Edits to an antibody Fv against an Asgard DUF5678 domain-containing protein

The binder covers a helical stretch of the target, where charged side chains surround a few nonpolar ones, together with a neighbouring strand. The target is a DUF5678 domain-containing protein from the Asgard group. All structures and binding effects described here are model predictions, and none is an experimental finding.

Target: MSVLIKNVKKELYARFKAKAAMKGLKLSEAFEEAMIKWINEDSPQTEEDKERALNNATLRRIRAELIKEHENEWVVISSGKLIGIYTDRERAIKAIRENNLEGKCNIVTPVKPLRRKVSIRYRRKE

Starting Fv: VH: EVQLVESGGGLVQPGKSLKLSCEASGFTFGGYFMHWVRQAPGRGLESVAYILNIPNLKKYADAVKGRFTVSRDNAKNLLFLQMNILKSEDTAMYYCARDEPREDYWGQGTMVTVSS VL: DIQMTQSPSSLPASLGDRVTINCQASQDIEYDVNWYQQKPGKAPKLLIYYASFLADGVPSRFSGSGSGRDSSFTISSLESEDIGSYYCQQDEGLLITFGPGTKLEIK

A model of the two together, with the target as the first chain:
Amino acid sequence: MSVLIKNVKKELYARFKAKAAMKGLKLSEAFEEAMIKWINEDSPQTEEDKERALNNATLRRIRAELIKEHENEWVVISSGKLIGIYTDRERAIKAIRENNLEGKCNIVTPVKPLRRKVSIRYRRKE
Amino acid sequence: EVQLVESGGGLVQPGKSLKLSCEASGFTFGGYFMHWVRQAPGRGLESVAYILNIPNLKKYADAVKGRFTVSRDNAKNLLFLQMNILKSEDTAMYYCARDEPREDYWGQGTMVTVSS
Amino acid sequence: DIQMTQSPSSLPASLGDRVTINCQASQDIEYDVNWYQQKPGKAPKLLIYYASFLADGVPSRFSGSGSGRDSSFTISSLESEDIGSYYCQQDEGLLITFGPGTKLEIK
């Protein structure tokens, strides 16, 4: 596919071309690499960020089913996996210790509708 | 090492029943959610059933609802698929798979052929 | 039910080519897309999860990108062992669904 892009700063484009040559890339390949990085900019970058994203994805995936019979119970998620569902917060926190999850990125939260903005992250020091 | 081994496949007539098993080893089976996925010859992958480690939460594809039942025996590390009222369109390789966000493990499959 | 479509359905390519496969979901699935390789007679193998994360032991020539409804999978330089079928798969819902597959053939 061919595209025309106007009004690109000459100095910026020259630096881009020079870097493509240093990496042994065709210009089209360098543009593709740059576009992929831009598209993924909001993707998690650190291992902890990846863990957090996977945990949130799992919660979102199971939330609707859990609400049917487990609303206001407490869910524990670690490494993208549902660890368990517990009747109260104290039991959920106890499960962190019993599953050797201290120091890991965990979700410990009550099951409620539309939970996307806030999660409780349990760590070794509470 | 993680292993999943399916068994119980075979040639069966339409309307009959068959029970598939999947034996798990190399991991704590009860801590994982499990899938059954099938693939008809020359066709793509199709999800059949999903079971959470909470025993009363199961999901089925529309094509198999009311005919297939997924279950598990965590003490024996076994996953089951009871297939009733089999139809020719159920002919496929059946895989069991462990639900793992970073690494999926699949068995090698067991072939089910439903033919007159 | 979340339907997945995939293009192209068949992809002949030469060794060393850059190969891209596209996948589209029937609704917004954010980053909840995975990519599988299946060689003839074998179980599927996970290559990419959460749209762009490389699974353990998968060569860096494989990559994924995308969000929302659209995602893509790329092999930066095709090798002979890459022959097989490739599937996108959504796991936004409990019951996963797969794209129809792309058969990659070496010319």

Binder residues are marked HC (heavy chain) or LC (light chain), and unmarked residues belong to the target. Numbering is sequential along each chain. Each step edits the running best, initially the starting Fv, and is compared with it.

Step 1. Swap in LC Y50R, LC F53N, LC G93P and LC L94F, and the predicted binding is far weaker. In the starting design, LC Y50 lies against P44, A53, L54 and A57, and LC F53 against P44 and K50. The backbone at LC G93 and LC L94 hydrogen-bonds to R61. The variant cannot be placed reliably. Lost aromatic packing or proline's backbone restriction could be responsible, and all the edits are dropped.

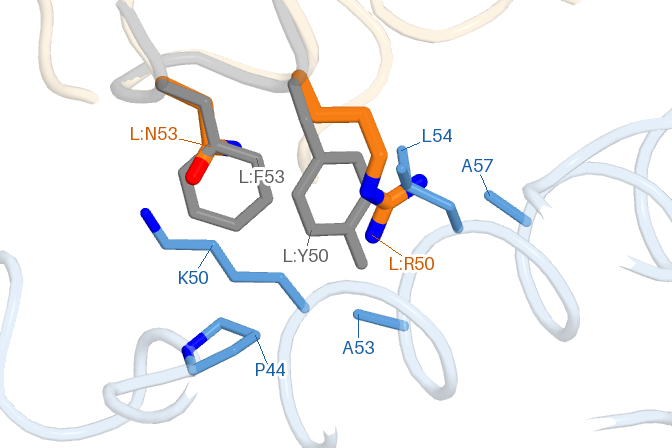
LC Y50R and LC F53N, overlaid on the earlier pose near P44, K50, A53, L54 and A57, with old side chains gray, new ones orange and target residues blue. Each close-up shows one of several predicted models, with close polar atoms joined by dashes; some don't hold up in repeat predictions, and the text doesn't count them.

Step 2. The variant with HC F33Y, LC Y50W and LC L94S is modelled as a severely compromised binder. The original HC F33 rests on L82, and LC L94 on R61, I62 and E65. Tryptophan may crowd the helix at A53 and A57, and serine offers little nonpolar surface, but without a dependable pose the cause stays open. Nothing is kept.

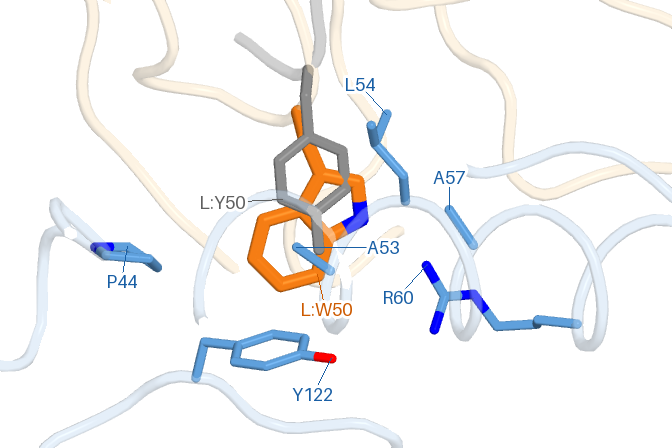
LC Y50W with P44, A53, L54, A57 and R60.

Step 3. With HC F33V, HC I54F, LC F53D and LC I96E, predicted engagement of the target wanes sharply. The edits reshape the side chains meeting L82 and I85, and put acids in place of nonpolar residues beside P44 and R61. The binding geometry becomes uncertain, so no single edit can be blamed. The starting design remains the running best.

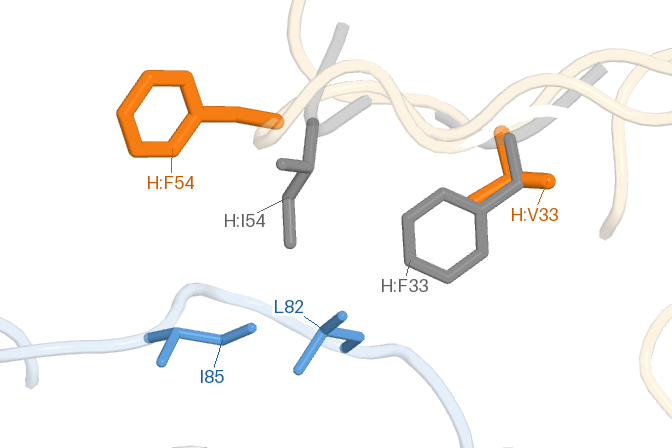
HC I54F and HC F33V, overlaid on the earlier pose near L82 and I85.

Step 4. The LC D91T form is predicted to grip the target more tightly. This CDR-L3 position gives up a backbone hydrogen bond to R61 and now only grazes it. However, HC Y50 gains a hydrogen bond to R61, and HC F33 reaches I62. The benefit seems indirect, perhaps from the heavy chain settling better against the helix. The edit is carried forward.

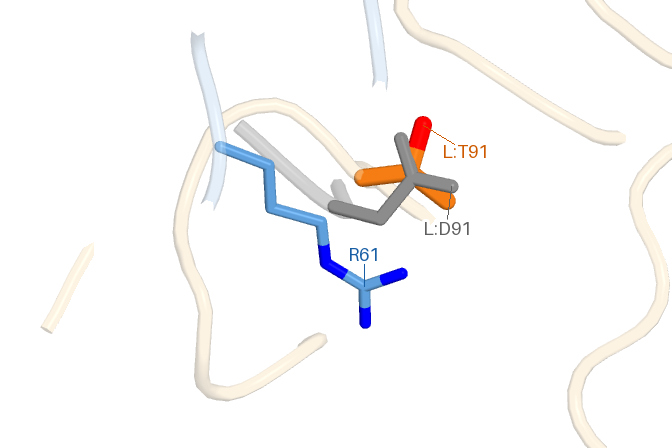
LC D91T beside R61.

Step 5. In terms of predicted binding, LC E30Y with LC E92L makes the binder superior to the running best. LC E30 in CDR-L1 forms a salt bridge with R60, which LC E92 by now only brushes. Both replacements pack against R60, whose long side chain can accept nonpolar partners. This plausibly outweighs the lost bridge and several contacts lost elsewhere. Both edits are kept.

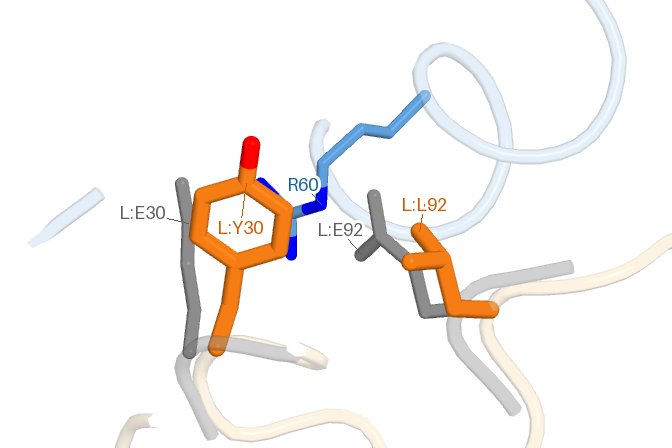
LC E92L and LC E30Y around R60.

Step 6. Here is the prediction for LC D32H: binding is down. Histidine packs on A57 and R60 but gives up the aspartate's salt bridge to R60, and LC Y50 loses contact with A57. With the neighbouring glutamates gone, R60 probably needs this remaining acidic partner. LC D32 stays.

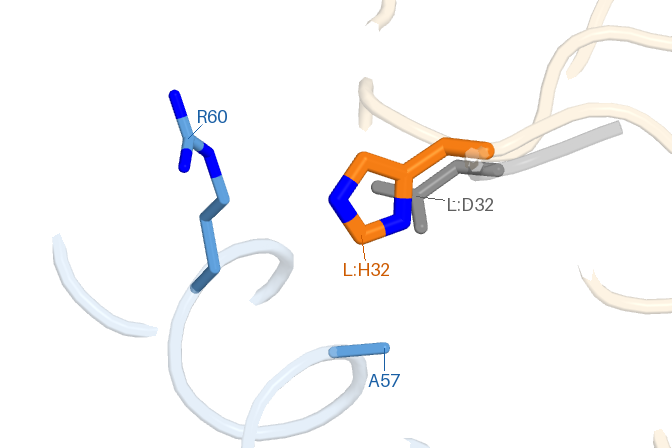
LC D32H with A57 and R60.

Step 7. Swap in HC G31K, HC L57I, LC Y31R and LC L94I, and the model gives a stronger binder. HC K31 hydrogen-bonds to N99, where glycine only grazed L82, and HC I57 retains the contact with E65. LC R31 lightly touches D42 and S43, whereas tyrosine had no steady partner. LC I94 keeps its predecessor's contacts and adds packing on R61. Hydrogen bonds also form from HC N53 to the L82 backbone and from HC N56 to E69. Credit cannot be divided, and all the edits go forward.

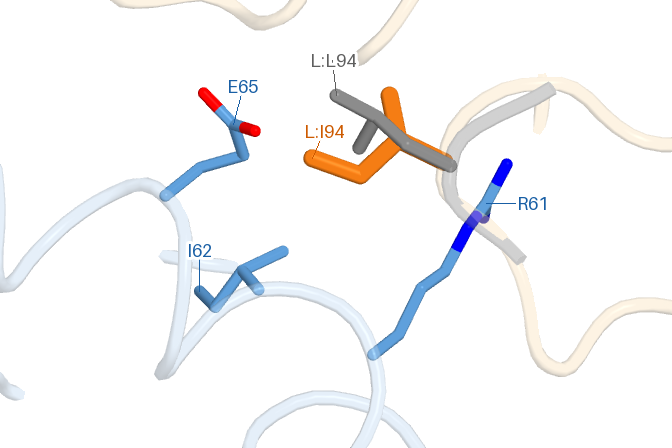
LC L94I with R61, I62 and E65.

Step 8. Variant HC E100D behaves in the model as roughly equivalent to the running best. Either acid at this CDR-H3 position makes only marginal contact with K81, so shortening the side chain changes little here. The edit is not adopted.

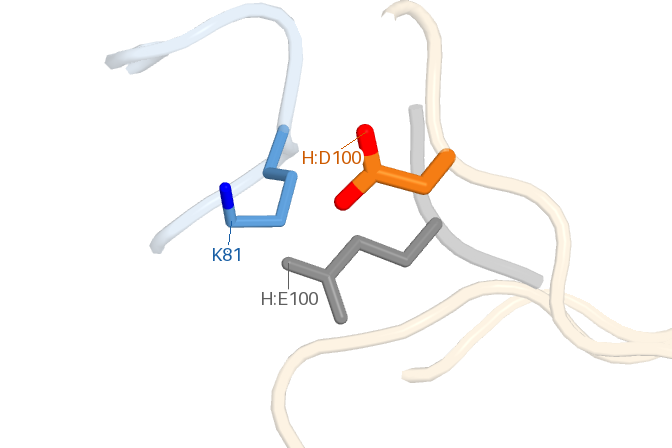
HC E100D beside K81.

Step 9. With HC F33I and HC R102E, computed engagement of the target wanes. Isoleucine loses the ring's packing on I62 and L82. Glutamate still meets L54 but forfeits the arginine's salt bridges to E47 and E51, bringing negative charge toward an acidic patch. HC Y50 and HC N53 also lose their hydrogen bonds. Either edit could account for the decline, and both are dropped.

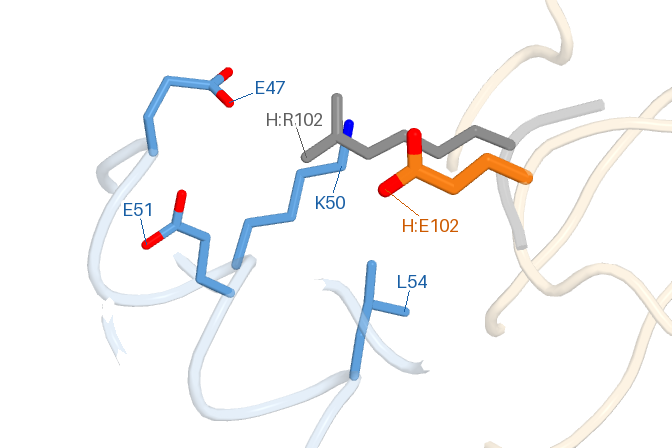
HC R102E with E47, K50, E51 and L54.

Step 10. The HC I54V form is expected to grip the target about as tightly. Isoleucine in CDR-H2 packs on L82 and I85, which the shorter valine scarcely reaches. That packing apparently contributes little, but HC I54 is retained.

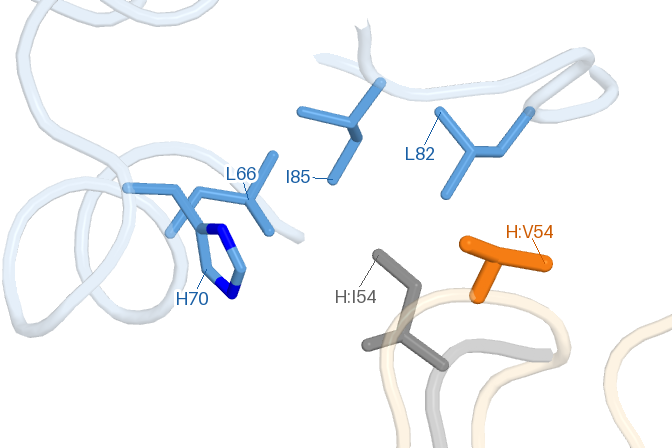
HC I54V with L66, H70, L82 and I85.

Step 11. For predicted binding, LC R31K leaves the binder on par with the running best. The faint contacts with D42 and S43 disappear, as does the hydrogen bond from HC N56 to E69, suggesting that these are dispensable. LC R31 stays.

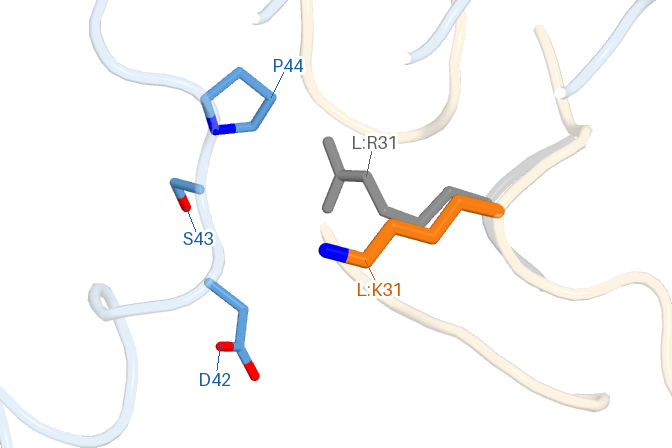
LC R31K near D42, S43 and P44.

Step 12. For HC N56Y with LC I94N, the model's call is that binding is down. Tyrosine loses the hydrogen bond to E69 and finds no steady partner. LC N94 hydrogen-bonds to E65 but loses the packing on R61, and the backbone bonds from LC positions 93 and 94 to R61 vanish. Since step 11 tolerates losing the E69 bond, disruption around R61 is the likelier cause. Neither edit is kept.

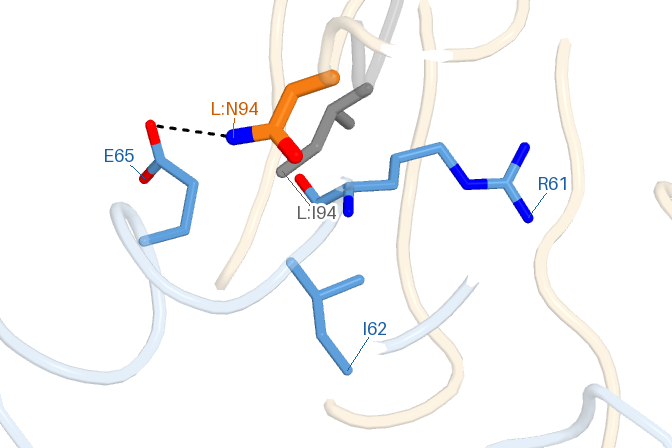
LC I94N with R61, I62 and E65.

Step 13. Swap in HC P55G, HC E100D and HC D104P, and the binder ends up stronger by prediction. HC D100 turns a marginal contact with K81 into a salt bridge, and HC F33 gains T58, while the E69 bond is lost. HC positions 55 and 104 make no steady target contact before or after. Because HC E100D alone is neutral in step 8, the accompanying edits may reshape the loops so that aspartate can reach K81. This variant becomes the running best.

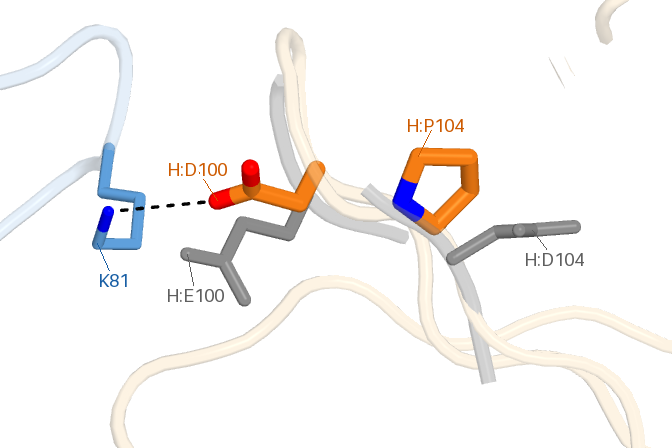
HC E100D and HC D104P, with K81.

Step 14. Variant LC I96P is modelled as a binder comparable to the running best. Both residues only skim R61. LC F53 shifts from P44 to Q45 and LC I94 picks up I62, with no evident net benefit. The edit is set aside.

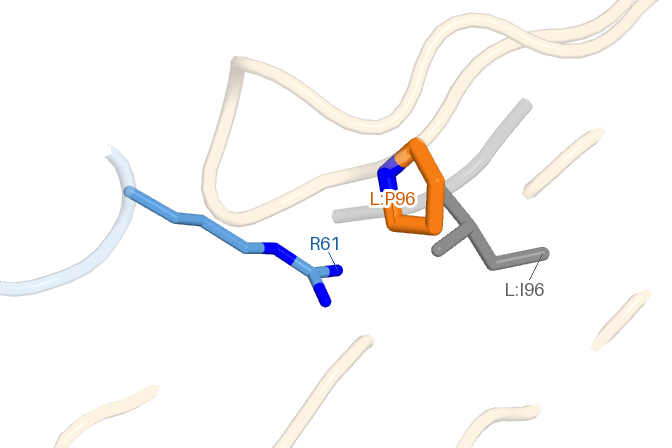
LC I96P beside R61.

Step 15. With HC I57Y and LC R31W, predicted engagement weakens. Tyrosine keeps E65, adds packing on L66 and H70, and hydrogen-bonds to H70. Tryptophan loses arginine's light touch on S43, and HC F33 leaves T58. The contacts do not readily explain the decline, and both edits are discarded.

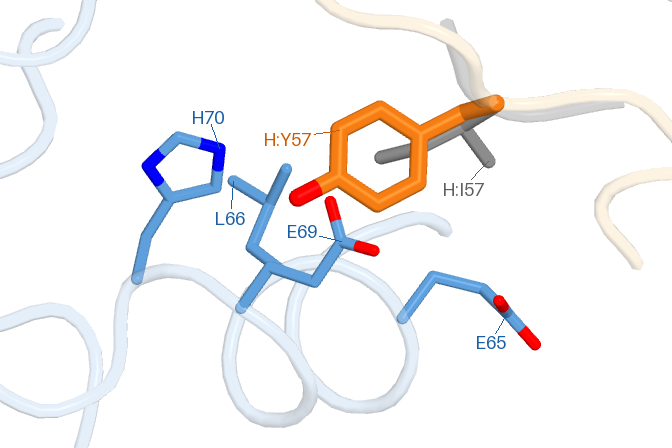
HC I57Y with E65, L66, E69 and H70.

Step 16. The HC D100L form grips the target less tightly in the model. Leucine packs on K81 but cannot pair with its charge, which suggests that the salt bridge matters in this loop arrangement. HC D100 stays.

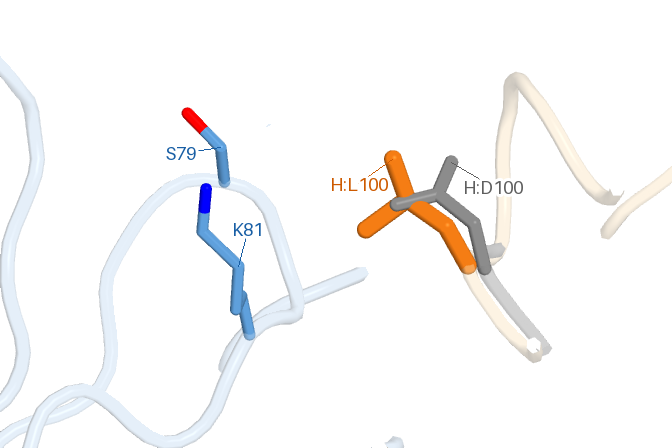
HC D100L with S79 and K81.

The best design overall comes from step 13 and is predicted to bind far better than the start, with a confidently modelled interface. It carries HC G31K, HC P55G, HC L57I, HC E100D and HC D104P, together with LC E30Y, LC Y31R, LC D91T, LC E92L and LC L94I.

Final Fv: VH: EVQLVESGGGLVQPGKSLKLSCEASGFTFGKYFMHWVRQAPGRGLESVAYILNIGNIKKYADAVKGRFTVSRDNAKNLLFLQMNILKSEDTAMYYCARDDPREPYWGQGTMVTVSS VL: DIQMTQSPSSLPASLGDRVTINCQASQDIYRDVNWYQQKPGKAPKLLIYYASFLADGVPSRFSGSGSGRDSSFTISSLESEDIGSYYCQQTLGILITFGPGTKLEIK

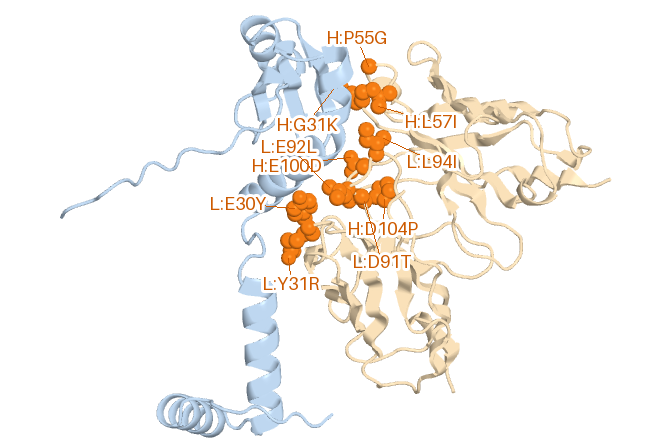
The final complex, with the target pale blue, the binder pale orange and side chains that differ from the start as orange spheres.

The predictions favor a binder that gives the target's arginines both packing and polar partners. At R60, this means an acid at LC 32 flanked by LC Y30 and LC L92. R61 takes a salt bridge from HC D99 and hydrogen bonds from HC Y50 and the backbone of LC 93 and 94. Threonine is preferred to aspartate at LC 91, and a branched nonpolar residue appears to suit LC 94. HC D100 pairs with K81, HC R102 with E47 and E51, and HC K59 with E65.

The favored designs also keep aromatic rings at HC 33, against T58, I62 and L82, and at LC 50 and 53, along the surface from P44 to A57, although these are only tested in combination. HC 54, LC 31 and LC 96 each tolerate at least one substitution. The predictions argue against trading the salt bridges at LC 32 or HC 100 for packing, disturbing the backbone bonds to R61, or changing several central packing residues at once. Extra contacts alone do not ensure a gain in predicted affinity.